# Designing a minibinder for a GNAT family acetyltransferase

The target is an acetyltransferase of the GNAT family.

Target sequence: MVAVSGERNPFWRASRQYETMRVREATPADRAAVANVLDGAALETEPARLKASLRRGETLLAVADDGERVLGALMLDGDRIVSVAVRRRRRGQGIGSALVERALAERGRLVAAFDERVRPFYETLGFAIEPVEGDESRYRGRLAGE

Starting binder sequence: MYKAKILMDDDDRYKYYTLAYVYVKSKQEAIDLARKYIKELKINQEVIVYVFKLDESGSSWYEEAAYLIDENGNARKIPVSAFGRSR

Predicted complex (target, then binder):
């Protein structure tokens, strides 16, 4: 099934899917790298919040094959996605999806709050999306494992 | 009133370097400032310019626009793919 479907380029599909990356839990030693990728996506994260998430094992990283270079990060607070960022030149390659899928596998369900500009990402991943009452520009999403 | 964050994207080191985080009068001023840094520092990496606007309460910045500036100073507008926000 995998080898020849679609455009018949298994390498192209593997390349876009994580040929050079894997997802792992971040540790406190990763704090600077997580903060950096979030900053590159214009996400301002309180240092104490990031530190707490790291200590609880609630931050995930997408890293290159060397295990060191950070391609993206997802920060949780319990079942809630606080932030997701992927390096701009690595977007569109399924990295954000891999982060969310790993988070879902660990938590069983996820919730997120977001604005209209990022709604398509959550829609594509199958979140059930509702507008926030009284705020036309904000949405809540929920995703549950099977 | 706007605030600009100007970053160099060092894709060889997988790291962003903040060049400036300053108030500007316009989106064009932010772009021009990025061009100035590129020329003066001889930057050969992509530069990202985020432009934020302060809300009416004066307590929250929201992203109004984003741009990429290449080593020759050519600017193009891009969508910002920030997934989720924290204050």
């Amino acid at each position: 099934m995998v080898a020849v479907s679609g455009e018949r380029n298994p390498f192209w599909r593997a390349s876009r899917q994580y040929e050079t990356m894997r997802v792992r839990e971040a540790t406190p030693a990763d704090r600077a790298a997580v903060a950096n990728v979030l900053d590159g996506a214009a996400l301002e994260t309180e240092p104490a919040r990031l530190k707490a998430s790291l200590r609880r094992g609630e931050t995930l990283l997408a890293v290159a094959d060397d295990g060191e270079r950070v391609l993206g990060a997802l920060m949780l607070d319990g079942d809630r996605i606080v932030s997701v960022a992927v390096r701009r030149r690595r977007r569109g390659q399924g990295i954000g999806s891999a982060l969310v899928e790993r988070a879902l596998a660990e938590r069983g369900r996820l919730v997120a709050a977001f604005d209209e500009r990022v709604r398509p990402f959550y829609e594509t991943l199958g979140f059930a999306i509702e507008p926030v009452e009284g705020d036309e520009s904000r949405y809540r999403g929920r995703l549950a494992g099977e | 009133m706007y605030k600009a964050k100007i970053l160099m994207d060092d894709d060889d080191r997988y790291k962003y370097y903040t060049l400036a985080y300053v108030y500007v009068k316009s989106k064009q001023e932010a772009i021009d400032l990025a061009r100035k840094y590129i020329k003066e520092l001889k930057i050969n990496q992509e530069v990202i310019v985020y432009v934020f606007k302060l809300d009416e309460s004066g307590s929250s910045w929201y992203e109004e626009a984003a741009y990429l500036i290449d080593e020759n100073g050519n600017a193009r507008k891009i969508p910002v793919s920030a997934f989720g926000r924290s204050r």

All structures and binding outcomes here are computed, not measured, and may be mistaken.

## The binder's sheet and C-terminal loop

The first design combines p.Tyr16His, p.Ala82Phe and p.Phe83Ile. On the binder's second strand, Tyr16 lies against target Asn36, Gly40 and Arg87. In its C-terminal loop, Ala82 meets target Leu43, and Phe83 meets Val84 and Phe121. Predicted binding is much weaker. No reliable pose emerges, so the cause is unclear, and the starting binder remains the current lead.

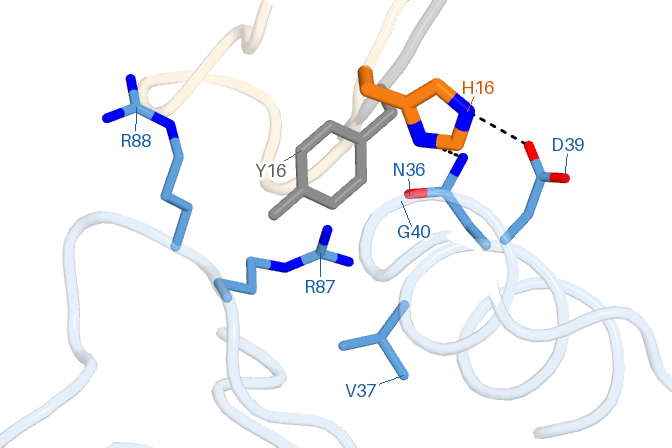
p.Tyr16His near target Asn36, Gly40 and Arg87, with the old side chain gray, the new one orange and target residues blue. Here and below, any dashes link polar atoms that lie close in one sampled model; a bond that most other predictions lack is treated as absent in the text.

Next come p.Tyr50Ile, p.Leu68Gln and p.Gly84Trp. The sheet tyrosine covers target Gly40 to Ala42, the leucine rests on Arg88, and the loop glycine grazes the area around Val82. The calculation strongly disfavors this design. The tryptophan packs against target Val82, Val118 and Tyr122, but the glutamine leaves Arg88 and the isoleucine cannot replace the tyrosine's hydrogen bond to the Gly40 backbone. Those losses may outweigh the added packing.

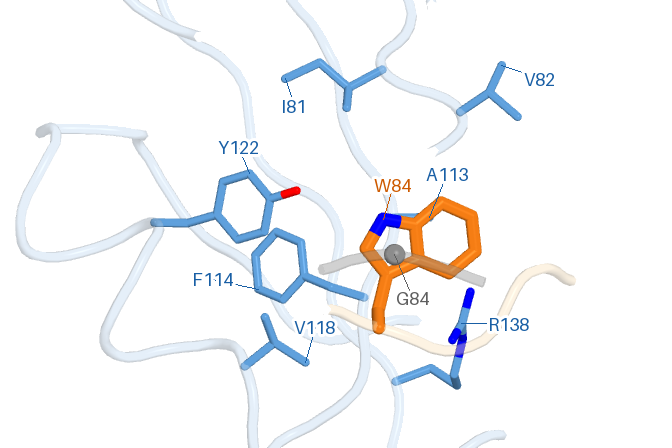
p.Gly84Trp beside target Val82, Val118 and Tyr122.

p.Lys15Ile and p.Arg85Asn replace a strand lysine that brushes target Asn36 and Arg87 and a loop arginine that brushes Leu43 and Val82. Predicted binding is improved, and this becomes the current lead. Both new residues also touch only lightly, although binder Ser81 gains a hydrogen bond to the target Ala41 backbone. Shedding positive charge may help against this arginine-rich surface.

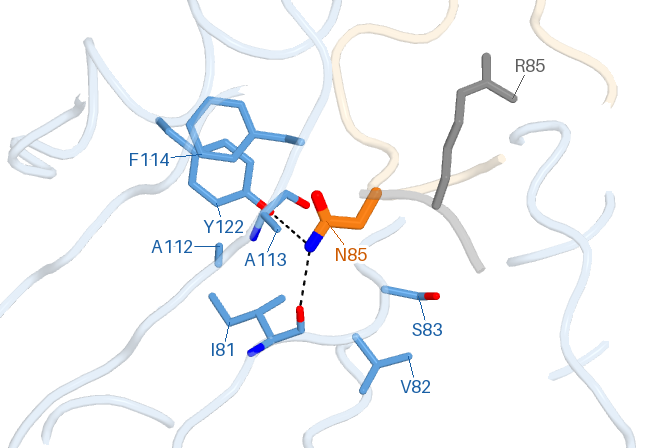
p.Arg85Asn near target Val82, Ser83 and Ala113.

The following design carries p.Ile78Tyr, p.Ser86Arg and p.Arg87Ile, all in the C-terminal loop. The isoleucine skims target Arg88, the serine has no lasting partner, and the terminal arginine sits near the like charge of Arg138. This is a far better predicted binder and takes over as the current lead.

Binder Tyr78 now packs on target Arg88 and hydrogen-bonds to Arg91. Binder Arg86 lies against target Ala41 and Arg91 and pairs its backbone with Val84 and Val86, while binder Ile87 settles on target Val84, Ala85, Val118 and Phe121. Trading repulsion for hydrophobic packing and pairing with a target strand both plausibly help, though the credit cannot be divided.

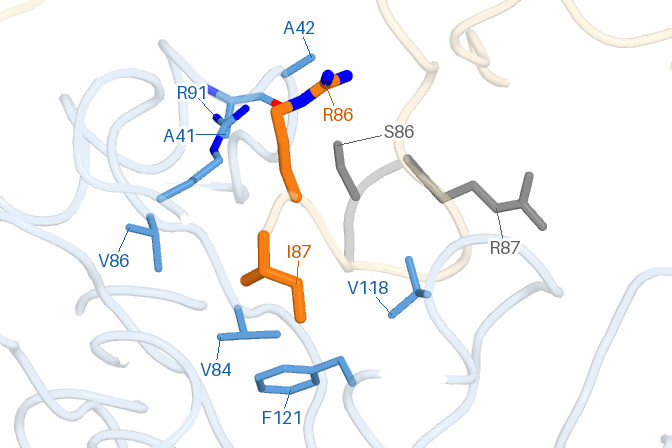
p.Ser86Arg and p.Arg87Ile by target Val84, Val86, Arg91 and Phe121, with the old binder overlaid on the new pose.

## Around the target's Val84 strand and Arg87

p.Gly84Tyr and p.Arg86Leu alter the loop positions whose backbones now pair with target Val84. Predicted binding is sharply reduced. The pose shifts and neither new residue holds a contact, suggesting that the loop no longer fits along the strand.

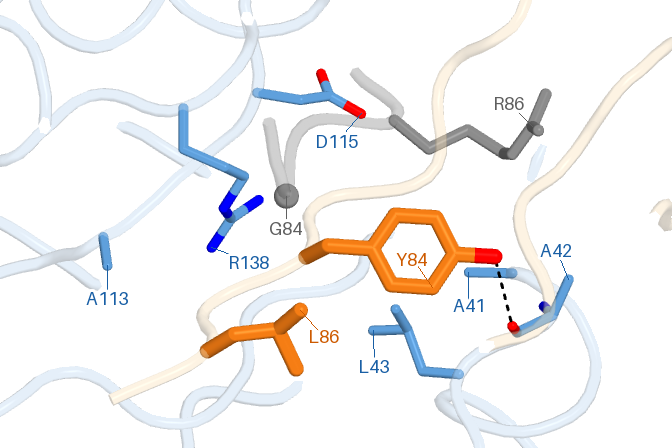
p.Arg86Leu and p.Gly84Tyr with target Ala41, Leu43 and Asp115, the old binder overlaid on the new pose.

With p.Asp9Ser and p.Asn85Ser, the residues replaced are a first-strand aspartate, salt-bridged to target Arg87, and an asparagine that now packs among Val84, Val118 and Tyr122 and hydrogen-bonds to Tyr122 and the Ala113 backbone. The result is a much poorer predicted binder. Binder Ser9 offers target Arg87 only a neutral hydrogen bond, and binder Ser85 keeps Tyr122 but misses Ala113. Both charge and reach probably matter.

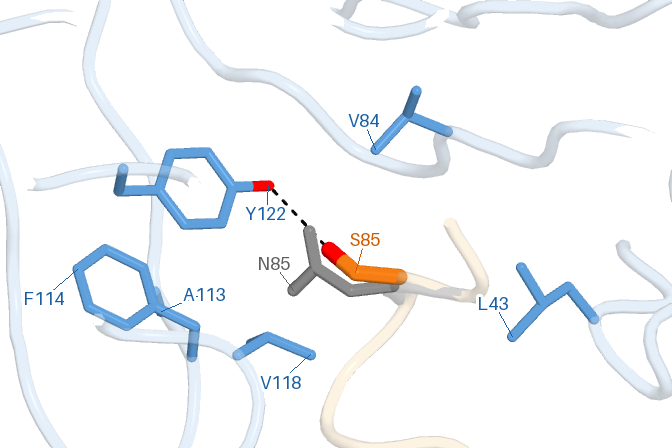
p.Asn85Ser among target Ala113, Val118 and Tyr122.

Another design joins p.Asp11Glu, p.Ala82Leu and p.Arg86Asp. The loop aspartate pairs with target Arg87 and Arg90, the alanine now sits on Asp115, and the arginine runs along the Val84 strand. Predicted binding is far weaker. In a shifted pose, the glutamate turns to target Arg88 and Arg89, the leucine has no partner, and the new aspartate finds Arg49. Fresh salt bridges apparently do not compensate for lost strand pairing.

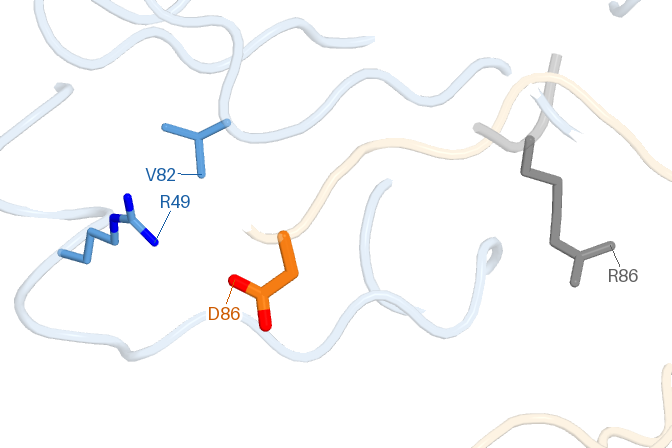
p.Arg86Asp near target Arg49 and Val82, with the old binder overlaid on the new pose.

## Near target Asp115 and the neighboring arginines

p.Leu68Asp and p.Ala82Val change the fourth-strand leucine on target Arg88 and the alanine on Asp115. The design is disfavored by the calculation. The aspartate adds a salt bridge to target Arg88 and the valine retains Asp115, so the contacts offer no explanation. An aspartate's poor fit to a β-strand is one possibility.

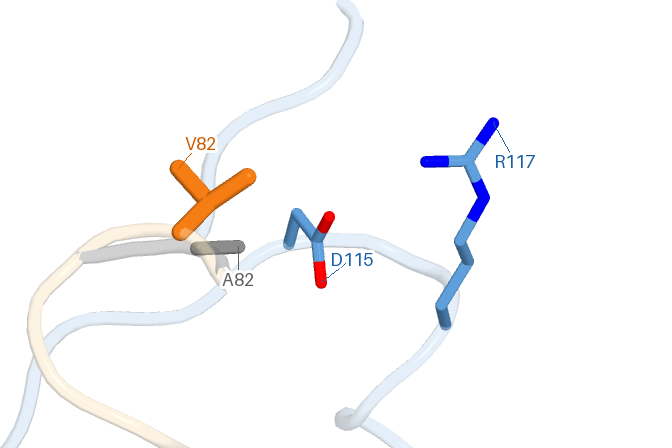
p.Ala82Val beside target Asp115 and Arg117.

Then come p.Ile15Pro, p.Phe83Ser and p.Ile87Asp. The strand isoleucine makes only glancing contact, the phenylalanine now packs on target Ala113 to Asp115 and Arg138, and the terminal isoleucine covers the Val84 and Phe121 patch. Predicted binding is greatly reduced. The binder moves, with the serine scarcely engaged and the aspartate drawn to target Arg49 and Arg80. Lost hydrophobic anchors are a likely cause, and proline may also distort the strand.

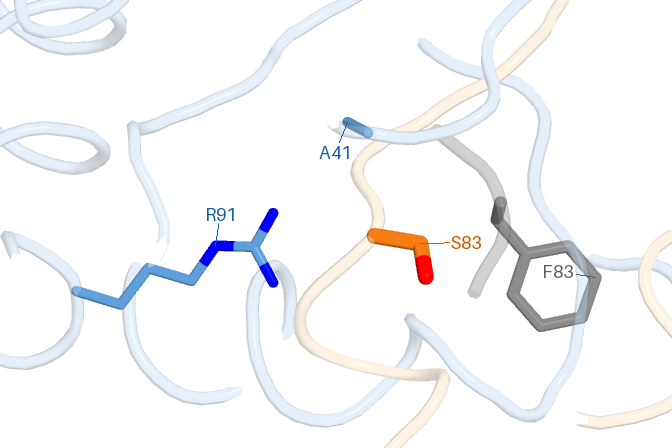
p.Phe83Ser with target Ala41 and Arg91, the old binder overlaid on the new pose.

p.Asp12Tyr, p.Glu46Gln and p.Ala82Leu affect a loop aspartate with no regular partner, a loop glutamate paired with target Arg88, and the alanine on Asp115. The calculation disfavors them heavily. The tyrosine just reaches target Arg69, the glutamine keeps only a hydrogen bond to Arg88, and the leucine stays on Asp115. Such modest contact changes explain little, though losing negative charge may be costly here.

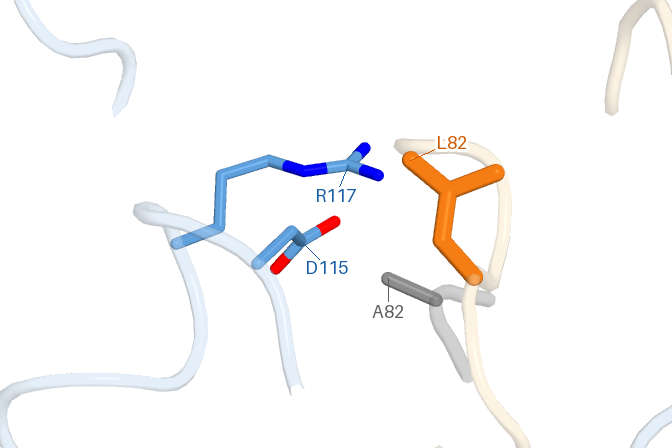
p.Ala82Leu next to target Asp115 and Arg117.

## Aromatic and nonpolar contacts

In p.Tyr14Trp, p.Phe83Trp and p.Ile87Val, each replacement resembles the original. The second-strand tyrosine packs on target Arg69, Leu71 and Arg87 and hydrogen-bonds to Glu19 and Arg90, the phenylalanine rests by Phe114, and the isoleucine on the Phe121 patch. Predicted binding is much weaker. Binder Trp14 lacks the hydroxyl's bonds, Trp83 loses target Ala113 and Asp115, and the valine loses Ala85 and Val118. Exact shape seems to count.

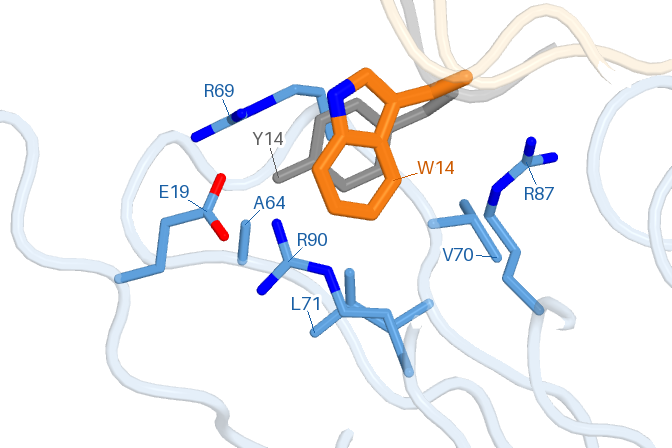
p.Tyr14Trp among target Glu19, Arg69, Leu71, Arg87 and Arg90.

The next set is p.Phe52Val, p.Ala82Tyr and p.Gly84Ile, replacing a third-strand ring on target Ala42 and the small loop residues against Asp115 and Val84. This makes a far poorer predicted binder. The pose changes: the valine loses contact, the tyrosine moves to target Arg91, and the isoleucine forfeits the backbone bond. The loop may have little room for bulk at these positions.

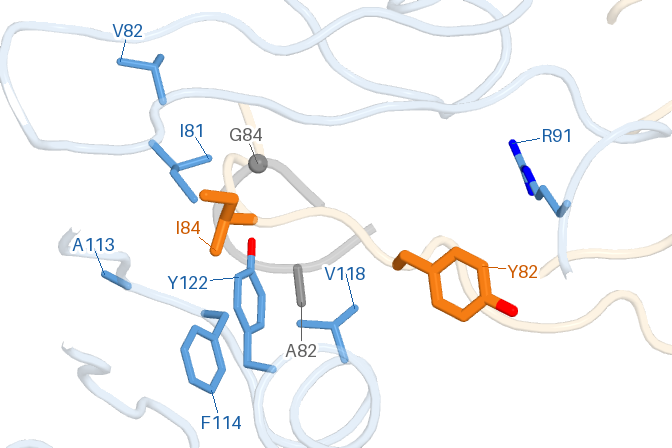
p.Gly84Ile and p.Ala82Tyr with target Val82, Arg91 and Tyr122.

p.Asp10Glu, p.Tyr78Leu and p.Phe83Ile change a strand aspartate with a backbone hydrogen bond to target Arg87, the tyrosine on Arg88 and Arg91, and the phenylalanine by Phe114. Predicted binding falls steeply. The glutamate and leucine only skim their arginines, and the isoleucine disengages. Flat rings probably suit these surfaces better than branched aliphatic side chains.

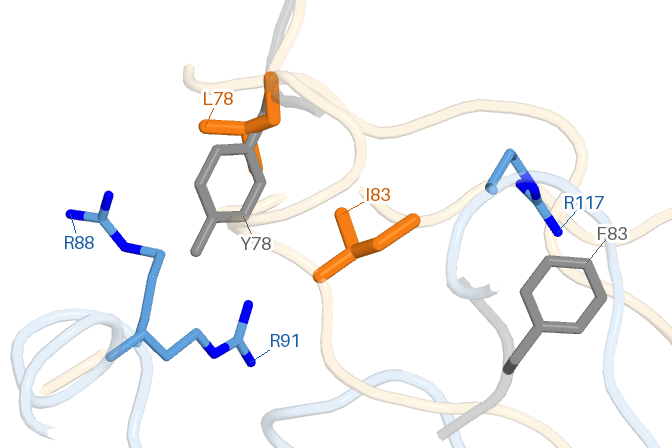
p.Phe83Ile and p.Tyr78Leu with target Arg88, Arg91 and Arg117, the old binder overlaid on the new pose.

## From the target's Gly40 helix to Arg117

p.Asp9Ala, p.Val80Asp and p.Arg86His replace the aspartate paired with target Arg87, a loop valine with a backbone hydrogen bond to Arg117, and the arginine along the Val84 strand. The design is strongly disfavored by the calculation. Its placement is too uncertain to interpret, though it alters both ends of the interface at once.

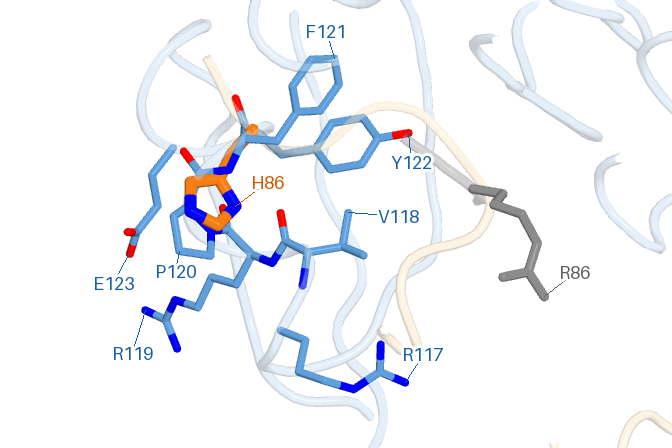
p.Arg86His with target Arg117 to Glu123, the variant overlaid on the earlier design's pose.

p.Ile15Pro returns alongside p.Tyr50Val. The isoleucine lightly touches target Asn36 and Arg87, while the tyrosine spans Gly40 to Ala42. Predicted binding is far weaker. The pose shifts, the proline remains marginal, and the valine reaches only target Ala42. As with isoleucine at position 50, losing the ring and hydroxyl probably hurts, though proline in the sheet could contribute.

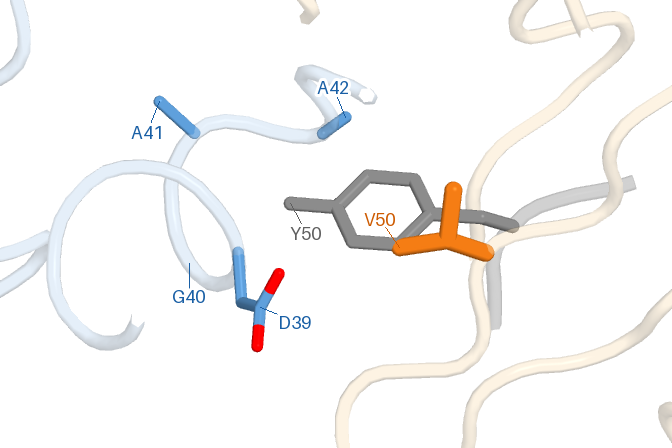
p.Tyr50Val beside target Gly40, Ala41 and Ala42.

p.Tyr16Arg and p.Arg86Glu change the tyrosine over target Asn36, Val37, Gly40 and Arg87 and the arginine against Ala41 and Arg91. Predicted binding is reduced. The glutamate preserves the strand pairing and forms a salt bridge to target Arg91, so the pairing does not require arginine. But the pose shifts, binder Arg16 approaches the like charge of target Arg91, and binder Asp9 and Asp11 lose their salt bridges to Arg87, which may explain the cost.

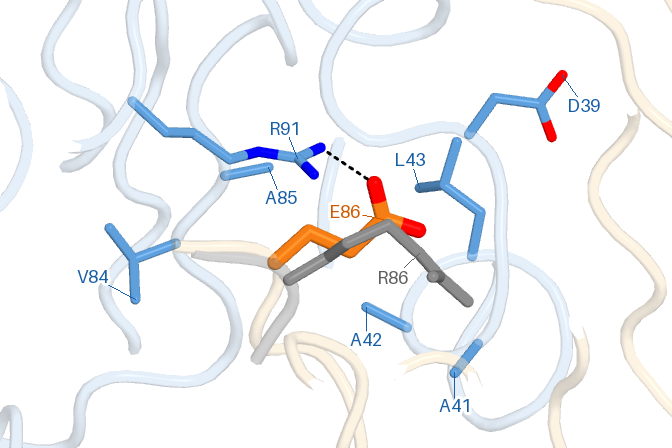
p.Arg86Glu near target Val84, Ala85 and Arg91.

p.Val80Tyr and p.Gly84Asp replace the loop residues whose backbones bond to target Arg117 and Val84. This is a poorer predicted binder. The tyrosine packs against and hydrogen-bonds to target Arg117, but the aspartate leaves Val84 for Arg91, and binder Phe83 loses Ala113 and Phe114. Glycine's flexibility may be what lets the loop seat.

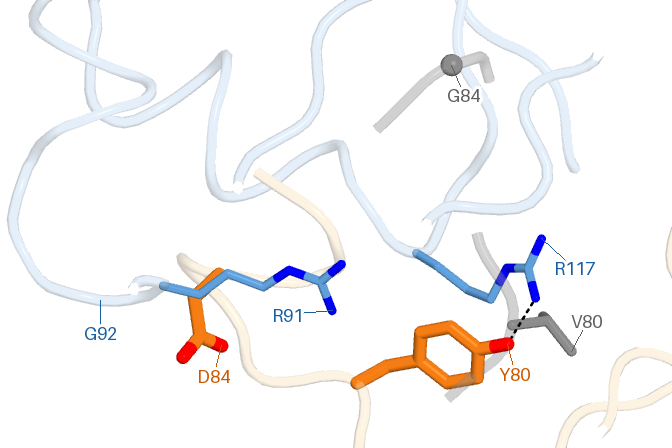
p.Gly84Asp and p.Val80Tyr by target Arg91 and Arg117, with the old binder overlaid on the new pose.

Another design brings together p.Asp9Glu, p.Asp11Thr and p.Phe83Trp. Both aspartates pair with target Arg87, the latter also with Arg90, and the phenylalanine lies by Phe114. Predicted binding is weaker. Neither replacement keeps those salt bridges, and the tryptophan retains target Phe114, Asp115 and Arg138 but loses Ala113. Even glutamate fails to pair here, suggesting that carboxylate placement matters as well as charge.

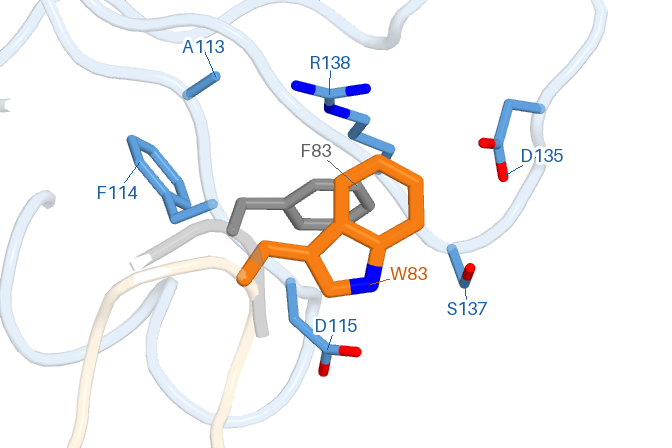
p.Phe83Trp among target Phe114, Asp115 and Arg138.

## What the target asks of a binder

The best design carries p.Lys15Ile, p.Ile78Tyr, p.Arg85Asn, p.Ser86Arg and p.Arg87Ile. It is a far better predicted binder than the start, with a confidently modelled interface.

Final binder sequence: MYKAKILMDDDDRYIYYTLAYVYVKSKQEAIDLARKYIKELKINQEVIVYVFKLDESGSSWYEEAAYLIDENGNARKYPVSAFGNRI

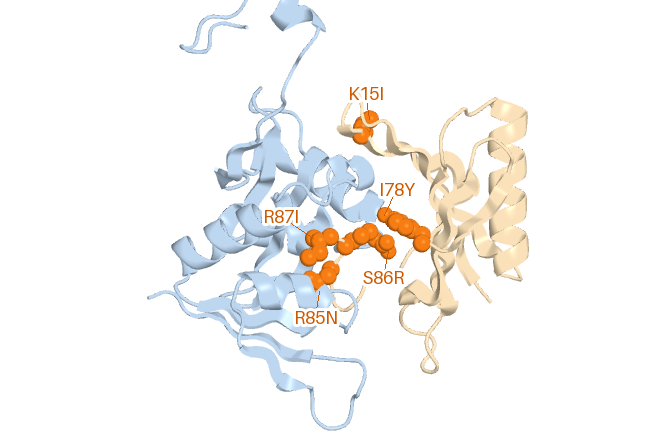
The whole final complex, with the target pale blue, the binder pale orange and side chains that differ from the start as orange spheres.

Every design changes several residues, so individual preferences are inferences. The predictions favor acidic binder residues facing the target's arginines: Asp9 and Asp11 at Arg87 and Arg90, and Glu46 at Arg88. They also favor tyrosines that both pack and hydrogen-bond, with binder Tyr14 by target Leu71 and Arg90, Tyr16 and Tyr50 on the Gly40 helix, and Tyr78 by Arg88 and Arg91.

In the binder's C-terminal loop, they favor a small Ala82, Phe83 against target Phe114, and Gly84 and Arg86 pairing through their backbones with the target's Val84 strand. Binder Asn85 supplies hydrogen bonds to target Ala113 and Tyr122, and a hydrophobic binder Ile87 covers target Val84, Val118 and Phe121.

They argue against larger side chains at binder positions 82 and 84, aliphatic replacements for the interface rings, proline at 15 and charge at 87. A new salt bridge is not predicted to pay when it comes at the expense of the loop's backbone pairing or hydrophobic packing.